# Fitting a minibinder to a ribosomal RNA methyltransferase

A binding site that mixes oily and charged side chains poses an awkward chemical problem. Burying the oily ones is usually rewarding, but any polar group covered along the way loses its water and needs a partner in return. The target here, ribosomal RNA large subunit methyltransferase H from the FCB group of bacteria, offered just such a surface of helices and loops.

The target sequence: MLLCVLQINLILVGKTTSLNIKAEMDQYMKRLSRYVSFSVHVISSTKKITDPEKQKSIESNAINKQIKKEDYVILLDERGQSFSSVDFAAYIEKLQMQSRKKVVFIIGGAFGVGTEIFQRADSIVALSKMTFSHQMVRLFFVEQLYRAYTIINQESYHHE

The starting design, a 69-residue minibinder: QPPEAYDELEELEEEKEEFRRELAQAIKYLADNGGKLSPDEIEFLRTQMRYLMRFLARLEEALEEARAQ

Predicted structure:
């Protein structure tokens, strides 16, 4: 019997420029490695393009090239489904039990993602209805993913 | 100060101003919407505010150190 180990990939547009945010993300990613194969892929930010629609299109095309047909794609967008921490943990656990090989989370650039990414996404999730900078949402996501795994494994990080 | 120190100071000041704006936005959002938020949503906001306040404190230390050089 083949054992399927879930891989989680986070696709970001542009590097994380804040040293504070990067340092906190790295701490959570180190902790997260106990539970799941987690990796980050950074799409190069398009320099010198001032047209928001053209920049969005180029970034979305680059994102699309990084995902495979069989990947389960989750777009992080404020218009998506909101979860409590407990419900998000249950959602992650369900994906693991569905024998999925790879789950890909996407956080778009400053102008969001193009229609092709919305159409490709298997699910759209909002971790908060409040609008954050795309730098802070990166930290928030990694912390929430770590929290989800502590809940799944019944550890003491999360408190209701 | 050396030219690289000027660039570092500007980057630190810009990051500080960005985090100050984000903290103000979070405070305002909680004030405007607190009665409509679930306990989980309130805790998410509080967590973000704690990160921002901690980052601002670190940036103030870094700015003091950079200005002393």
């Amino acid at each position: 019997m083949l054992l399927c180990v879930l891989q989680i990939n986070l696709i970001l547009v542009g590097k994380t420029t804040s040293l504070n945010i990067k340092a906190e993300m790295d701490q959570y990613m180190k902790r997260l490695s106990r539970y799941v194969s987690f990796s980050v892929h950074v799409i190069s930010s398009t320099k010198k393009i001032t047209d928001p629609e053209k920049q969005k299109s180029i970034e979305s095309n680059a994102i699309n090239k990084q995902i495979k047909k069989e990947d389960y794609v989750i777009l992080l967008d404020e218009r998506g489904q909101s979860f409590s921490s407990v419900d998000f943990a249950a959602y992650i656990e369900k994906l693991q039990m569905q024998s999925r090989k790879k789950v890909v989370f996407i956080i778009g650039g400053a102008f969001g993602v193009g229609t092709e990414i919305f159409q490709r996404a298997d699910s759209i999730v909002a971790l908060s209805k409040m609008t954050f900078s795309h730098q802070m949402v990166r930290l928030f996501f990694v912390e929430q993913l770590y929290r989800a795994y502590t809940i799944i494994n019944q550890e003491s990080y999360h408190h209701e | 100060q050396p030219p690289e120190a000027y660039d570092e100071l500007e980057e630190l000041e810009e990051e500080k101003e960005e985090f100050r704006r984000e903290l103000a936005q979070a405070i305002k959002y909680l004030a405007d919407n607190g009665g409509k938020l679930s306990p989980d949503e309130i805790e998410f906001l509080r967590t973000q505010m704690r990160y921002l306040m901690r980052f601002l404190a670190r940036l103030e230390e870094a700015l003091e150190e950079a200005r002393a050089q």

All structures here were computer models, and all binding outcomes were predictions drawn from them, not measurements.

The binder met the target with two helices. Helix 1 ran past the target's Ser18, Ile21, Met130 and Ser133, while helix 2 faced a stretch that included Glu24, Met136, Leu139 and Phe140. Each variant was built on the working design, meaning the best one up to that point, and compared with it. Substitutions always refer to the binder.

## Phe44Tyr and Leu45Met

Incorporating Phe44Tyr and Leu45Met left predicted affinity about the same. On helix 2, Phe44 had rested against the target's Phe140 and Gln144, whereas tyrosine only grazed them and the nearby Leu127 and Ser128. Met45 took over leucine's contact with target Met130, one oily side chain standing in for another. Neither substitution was kept.

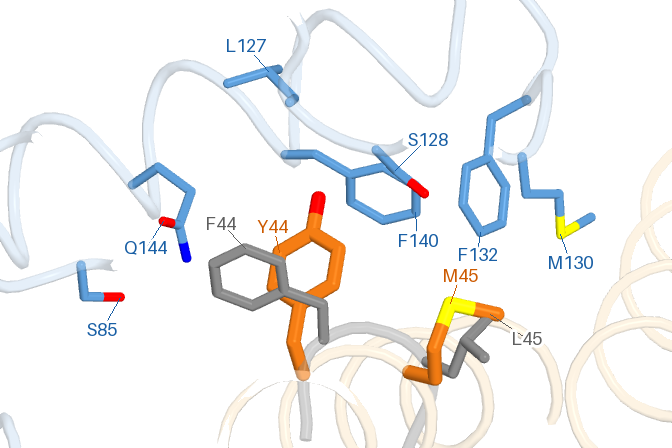
Phe44Tyr and Leu45Met near target Met130, Phe140 and Gln144, with old side chains in gray, new ones in orange and target residues in blue. Here and below, any dashes link polar atoms that lie close in one sampled model; the text counts only contacts that most of the models share.

## Phe55Tyr

In the Phe55Tyr variant, predicted recognition of the target was poorer than in the working design. Phe55, on helix 2, had nestled among the target's Asn20, Ile21, Glu24 and Leu139. Tyrosine kept similar company, reached Met136 and hydrogen-bonded to Glu24. That bond may not have repaid the cost of taking a hydroxyl out of water in a partly oily site. Phenylalanine stayed.

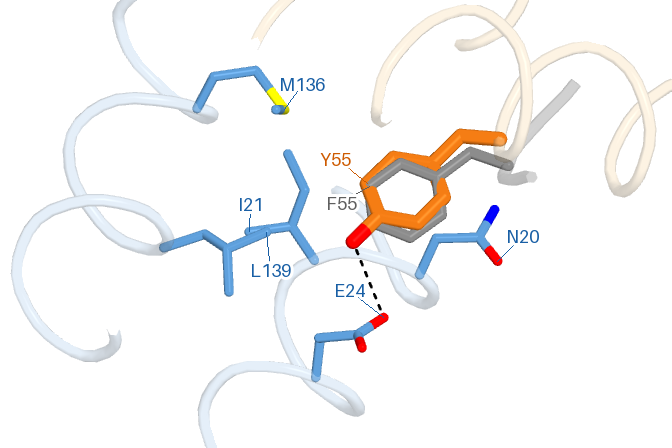
Phe55Tyr beside target Asn20, Ile21, Glu24, Met136 and Leu139.

## Glu15Asn and Arg58Thr

Computationally, the binder carrying Glu15Asn and Arg58Thr bound less well than the working design. Glu15, on helix 1, had hydrogen-bonded to target Ser18, which the shorter asparagine only brushed. On helix 2, threonine gave up Arg58's salt bridge to target Glu24. Either loss could explain the decline, and the pair was discarded.

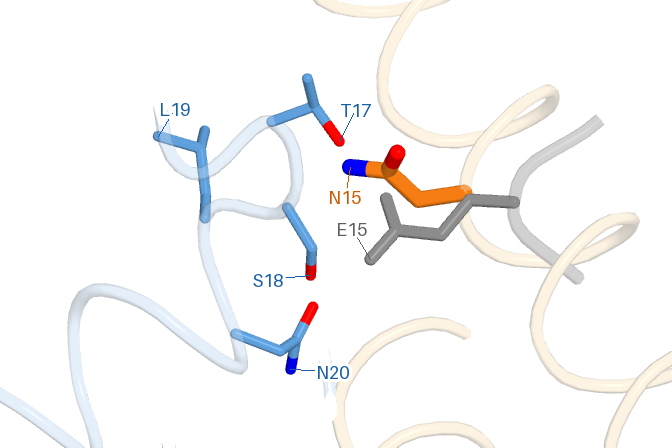
Glu15Asn beside target Thr17, Ser18, Leu19 and Asn20.

## Glu15Lys, Phe44Leu, Phe55Leu and Leu59Tyr

Incorporating Glu15Lys, Phe44Leu, Phe55Leu and Leu59Tyr sharply reduced predicted affinity. The model could not place this binder reliably, so there were no new contacts to read. The set reversed the charge facing target Ser18, removed the rings that met Phe140 and Leu139, and added bulk near Asn20. No single change could be blamed, and all were dropped.

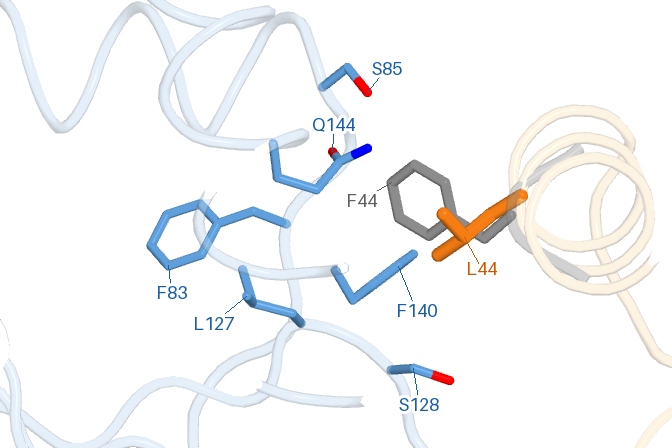
Phe44Leu, laid onto the earlier design's pose, near target Leu127, Ser128, Phe140 and Gln144.

## Ala26Gln

In the Ala26Gln variant, modeled recognition was roughly equal to that of the working design. Alanine on helix 1 had touched target Met130, and the longer glutamine leaned against Phe132 instead. Trading one nonpolar neighbor for another apparently gained little, so alanine remained.

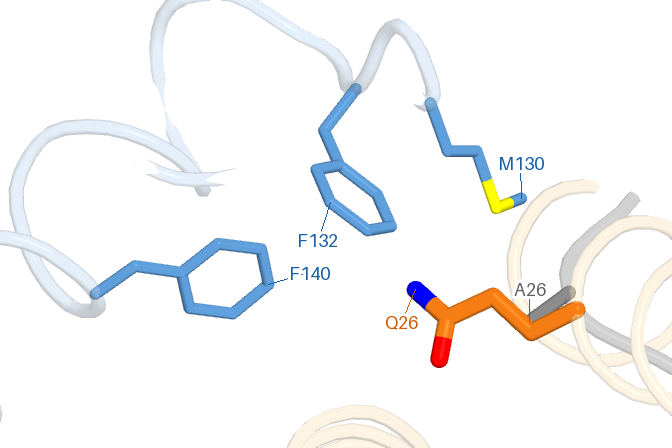
Ala26Gln near target Met130, Phe132 and Phe140.

## Tyr51Lys

Computationally, the binder carrying Tyr51Lys bound more favorably than the working design. Tyr51, on helix 2, had lain against the target's Glu24, Tyr28 and Leu139, with a hydrogen bond to Tyr28. Lysine gave these up and formed a salt bridge with Glu143.

Elsewhere, the binder's Glu22 gained a hydrogen bond to the backbone of target Ser133, while Asp40 lost touch with Ser84 and Phe55 with Ile21. With target glutamates on either side, position 51 was probably better served by a flexible positive charge than by a ring. This variant became the working design.

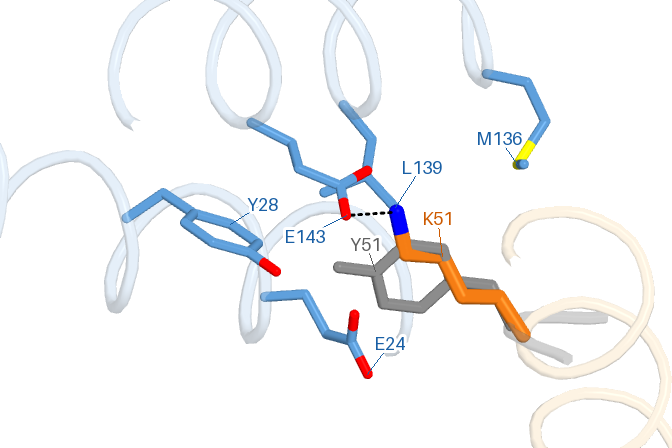
Tyr51Lys among target Glu24, Tyr28, Leu139 and Glu143.

## Gln25Met

Incorporating Gln25Met made little difference to predicted affinity. Glutamine on helix 1 had only skimmed the target's Met130 and Thr131, while methionine settled against Met130. The pairing was chemically sensible, but binder Ala26 and Tyr29 already met that residue, so there may have been little left to gain. The working design was unchanged.

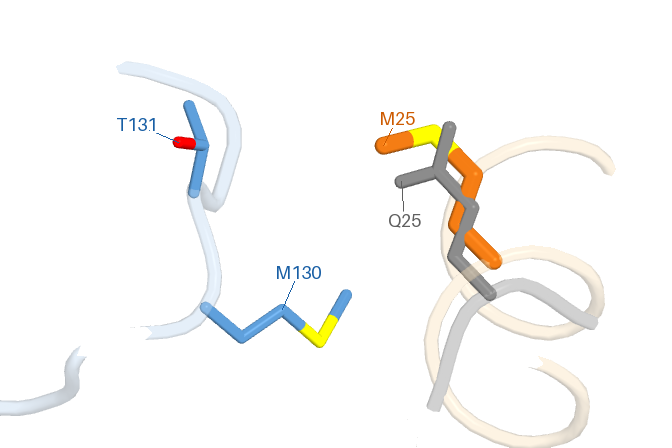
Gln25Met beside target Met130 and Thr131.

## Glu15His

In the Glu15His variant, predicted recognition was on a par with the working design. Histidine stayed against target Ser18 without glutamate's hydrogen bond, and binder Lys51 picked up a contact with Leu139. That particular hydrogen bond therefore seemed dispensable, at least with a polar ring in its place. Glu15 was retained.

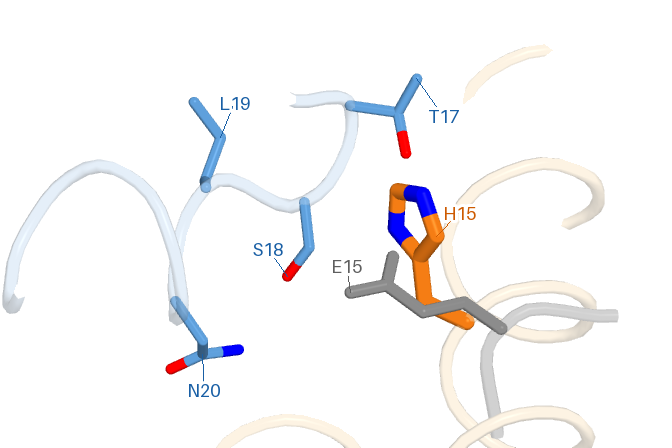
Glu15His beside target Thr17, Ser18, Leu19 and Asn20.

## Ala26Phe and Phe44Gly

Computationally, the binder carrying Ala26Phe and Phe44Gly bound far less well than the working design. Phe26 added target Phe132 to alanine's contact with Met130. Gly44, however, abandoned Ser128, Phe140 and Gln144, and binder Arg58 lost a hydrogen bond to Asn20. Glycine both removes a side chain and tends to loosen a helix, making it the likelier cause, though crowding by Phe26 could not be excluded. Both were rejected.

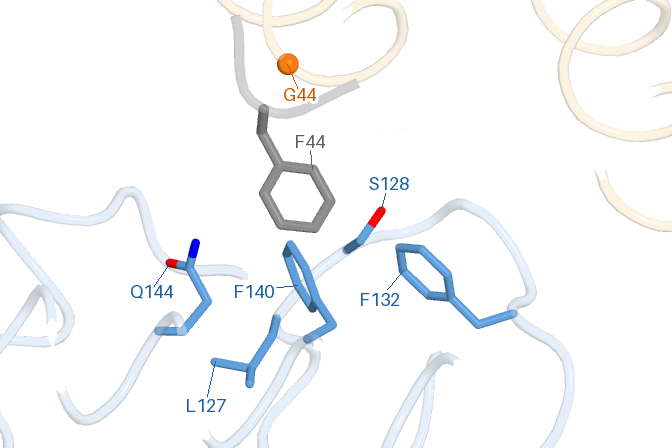
Phe44Gly near target Leu127, Ser128, Phe132, Phe140 and Gln144.

## Gln25Asn, Glu41Tyr, Arg50Asn and Leu59Lys

Incorporating Gln25Asn, Glu41Tyr, Arg50Asn and Leu59Lys lowered predicted affinity. Glu41, on helix 2, had formed a salt bridge with target Lys129. Tyrosine replaced it with hydrogen bonds to Ser128 and the backbone of Lys129 and Met130. Positions 25 and 59 remained marginal contacts, and position 50 had no lasting partner before or after.

Meanwhile, binder Glu22 slipped away from Phe132, Phe44 from Gln144 and Arg58 from Asn20. These losses, or the missing salt bridge, may have outweighed the new bonds. The set was not adopted.

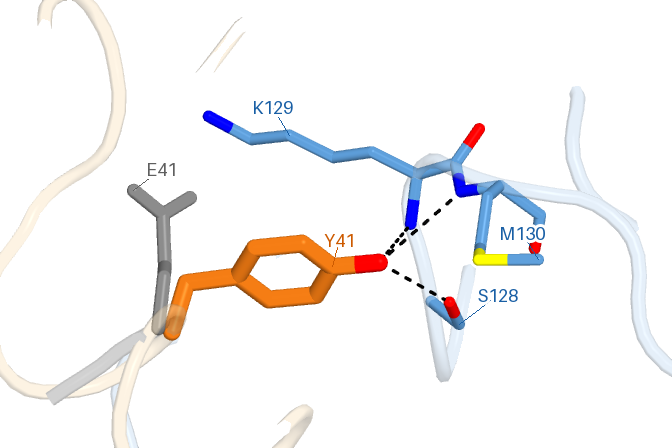
Glu41Tyr beside target Ser128, Lys129 and Met130.

## Glu41Asp and Gln48Glu

In the variant with Glu41Asp and Gln48Glu, modeled recognition was weaker than in the working design. The shorter Asp41 still touched target Lys129 but no longer formed the salt bridge. Gln48, on helix 2, had met Phe132 and hydrogen-bonded to Glu143. Glutamate lay against Phe140 and put a negative charge close to that same Glu143. Both changes plausibly hurt the electrostatics, and neither was kept.

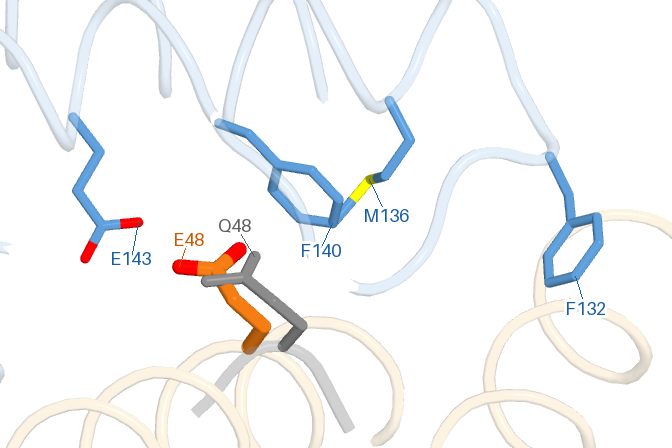
Gln48Glu among target Phe132, Met136, Phe140 and Glu143.

## Glu17Ser

Computationally, the binder carrying Glu17Ser bound comparably to the working design. Neither side chain at this helix 1 position had a persistent contact with the target, which fitted the lack of effect. Glutamate stayed.

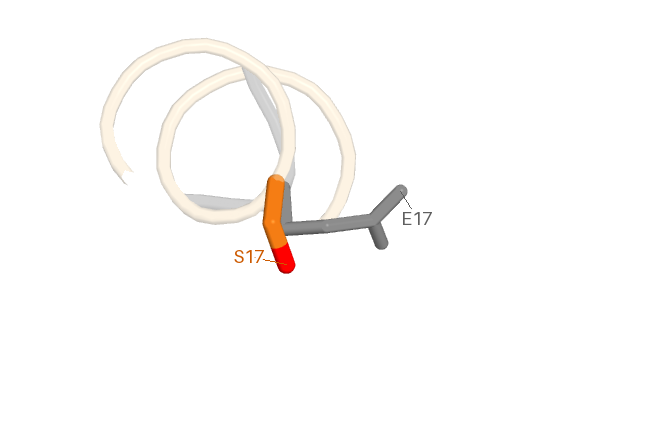
Glu17Ser, with no target residue close enough to be drawn.

## Thr47Ile

Incorporating Thr47Ile left predicted affinity essentially unaltered. Threonine on helix 2 had grazed target Glu143, and isoleucine came just within reach of Arg147 and His159 as well. Those polar neighbors probably had little to offer a hydrocarbon side chain, and the substitution was set aside.

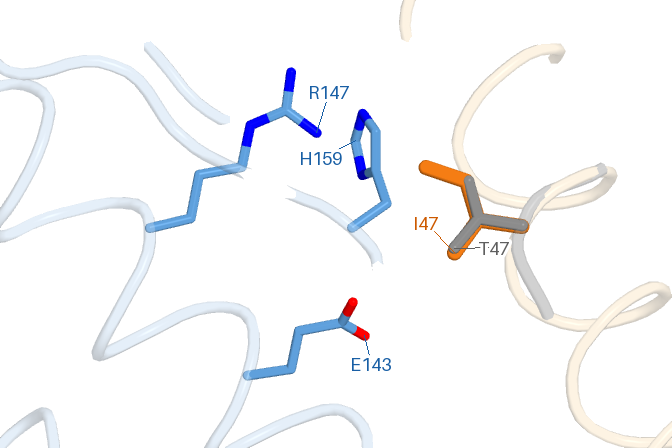
Thr47Ile near target Glu143, Arg147 and His159.

## Glu15Leu

In the Glu15Leu variant, predicted recognition was much poorer than in the working design. Glutamate had hydrogen-bonded to target Ser18, but with leucine the model found no dependable placement for the binder. Since histidine had been tolerated without that bond, its loss alone was an unlikely explanation. A purely oily side chain may have suited this polar loop badly, though no contacts were available to confirm it. Leucine was discarded.

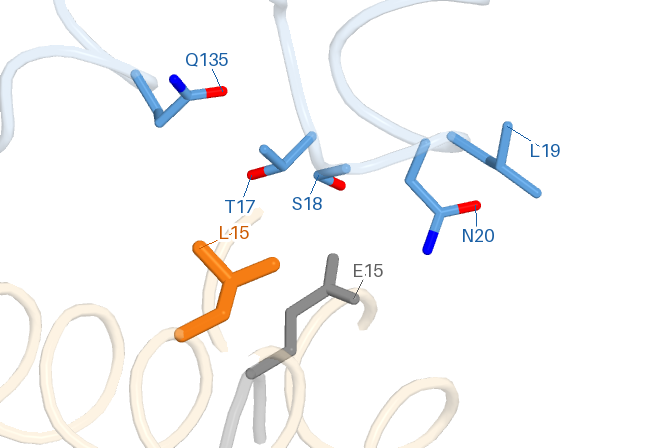
Glu15Leu near target Thr17, Ser18, Leu19, Asn20 and Gln135.

## Gln25Met, Ile42Val, Thr47Asn and Leu59Asp

Computationally, the binder carrying Gln25Met, Ile42Val, Thr47Asn and Leu59Asp bound better than the working design. Met25 again lay against target Met130, while Val42 and Asn47 had no stable partners in this model. Near the end of helix 2, Asp59 turned leucine's glancing contact with Asn20 into a hydrogen bond. Binder Glu15 also bonded to Asn20, Lys51 reached Leu139, and Phe55 reached Met136.

Gln25Met had been neutral alone, so the polar pairing at Asn20 was an attractive explanation, but nothing isolated it. All four substitutions entered the working design.

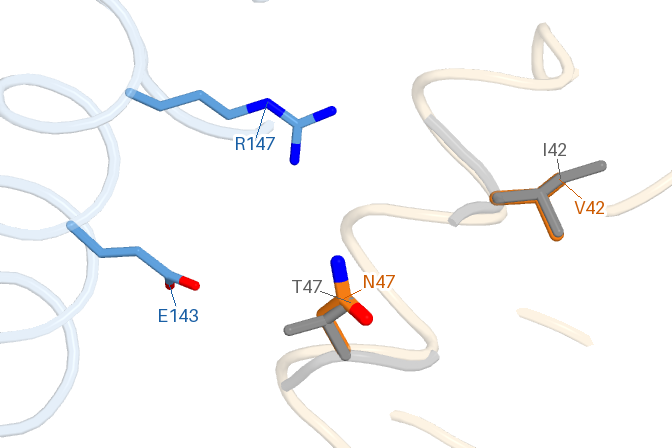
Thr47Asn and Ile42Val, with target Glu143 and Arg147.

## Glu15His and Gln48Ala

Incorporating Glu15His and Gln48Ala boosted predicted affinity. Histidine exchanged glutamate's hydrogen bonds to target Ser18 and Asn20 for close contact with Thr17 and Ser18. Alanine kept glutamine's contacts with Phe132 and Phe140 despite its much smaller size. Around it, binder Phe44 reached Leu127, Lys51 reached Phe140, and Asp40 regained Ser84.

A small, helix-friendly methyl group may have let helix 2 sit more snugly on the aromatic rings. The earlier neutral result for Glu15His also pointed toward Ala48, but that test used a different background, so the credit remained shared. Both joined the working design.

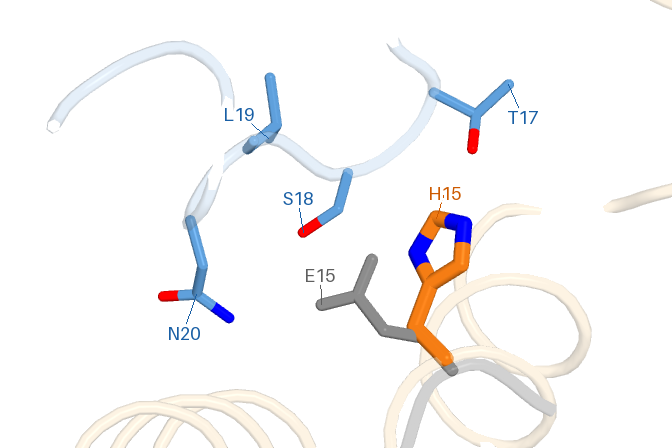
Glu15His alongside target Thr17, Ser18, Leu19 and Asn20.

## Ala26Val

In the Ala26Val variant, predicted recognition roughly matched that of the working design. Valine kept alanine's contact with target Met130 and added Phe132. Binder Phe44 also reached Phe132 and Lys51 gained a salt bridge with Glu24, but Leu45 lost Met130. The rearrangement apparently brought no net benefit, and alanine stayed.

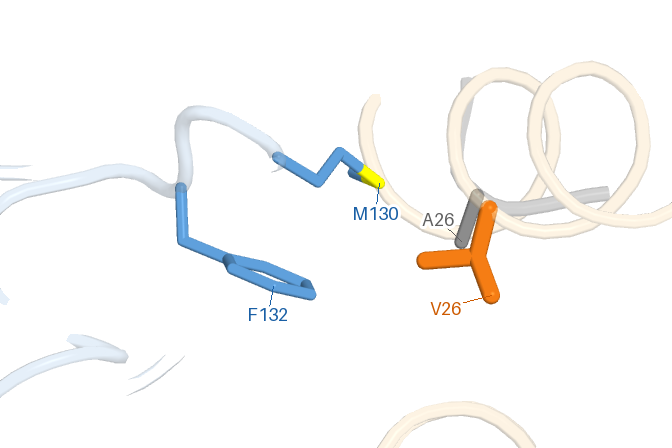
Ala26Val beside target Met130 and Phe132.

## What this target wants from a binder

The best design overall combined Glu15His, Gln25Met, Ile42Val, Thr47Asn, Gln48Ala, Tyr51Lys and Leu59Asp. It was predicted to bind far better than the start, with a confidently modeled interface.

The final sequence: QPPEAYDELEELEEHKEEFRRELAMAIKYLADNGGKLSPDEVEFLRNAMRKLMRFLARDEEALEEARAQ

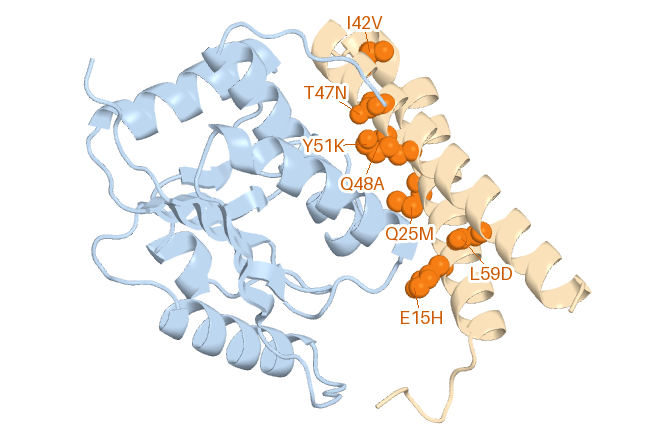
The final complex, with the target in pale blue, the binder in pale orange and side chains that differ from the start as orange spheres.

The predictions favored a largely nonpolar center. Binder Met25, Ala26, Tyr29 and Leu45 gathered around target Met130, while Phe19 and Leu52 met Met136. Position 44 did best with an aromatic ring against Phe140, and position 55 with phenylalanine against Met136 and Leu139. Between them, a small alanine at 48 suited Phe132 and Phe140 in the best model.

Around that center, the predictions favored complementary charges and polar partners. The clearest case was lysine at binder position 51, paired with target Glu143. Arg54 and Arg58 answered target Glu24, and Glu41 answered Lys129. Hydrogen bonds joined binder Glu22 to Ser133, Asp59 to Asn20 and, in the final model, Asn47 to Glu143. Position 15 accepted glutamate or histidine beside Ser18.

The models argued against leucine at 15 and tyrosine at 55. Less certainly, because these came in combinations, they disfavored losing the ring at 44, placing an acid at 48, or breaking the salt bridges at 41 and 58. Extra bulk at 26 or 47 brought no predicted gain, so the better guide was how well a side chain's chemistry matched its neighbors.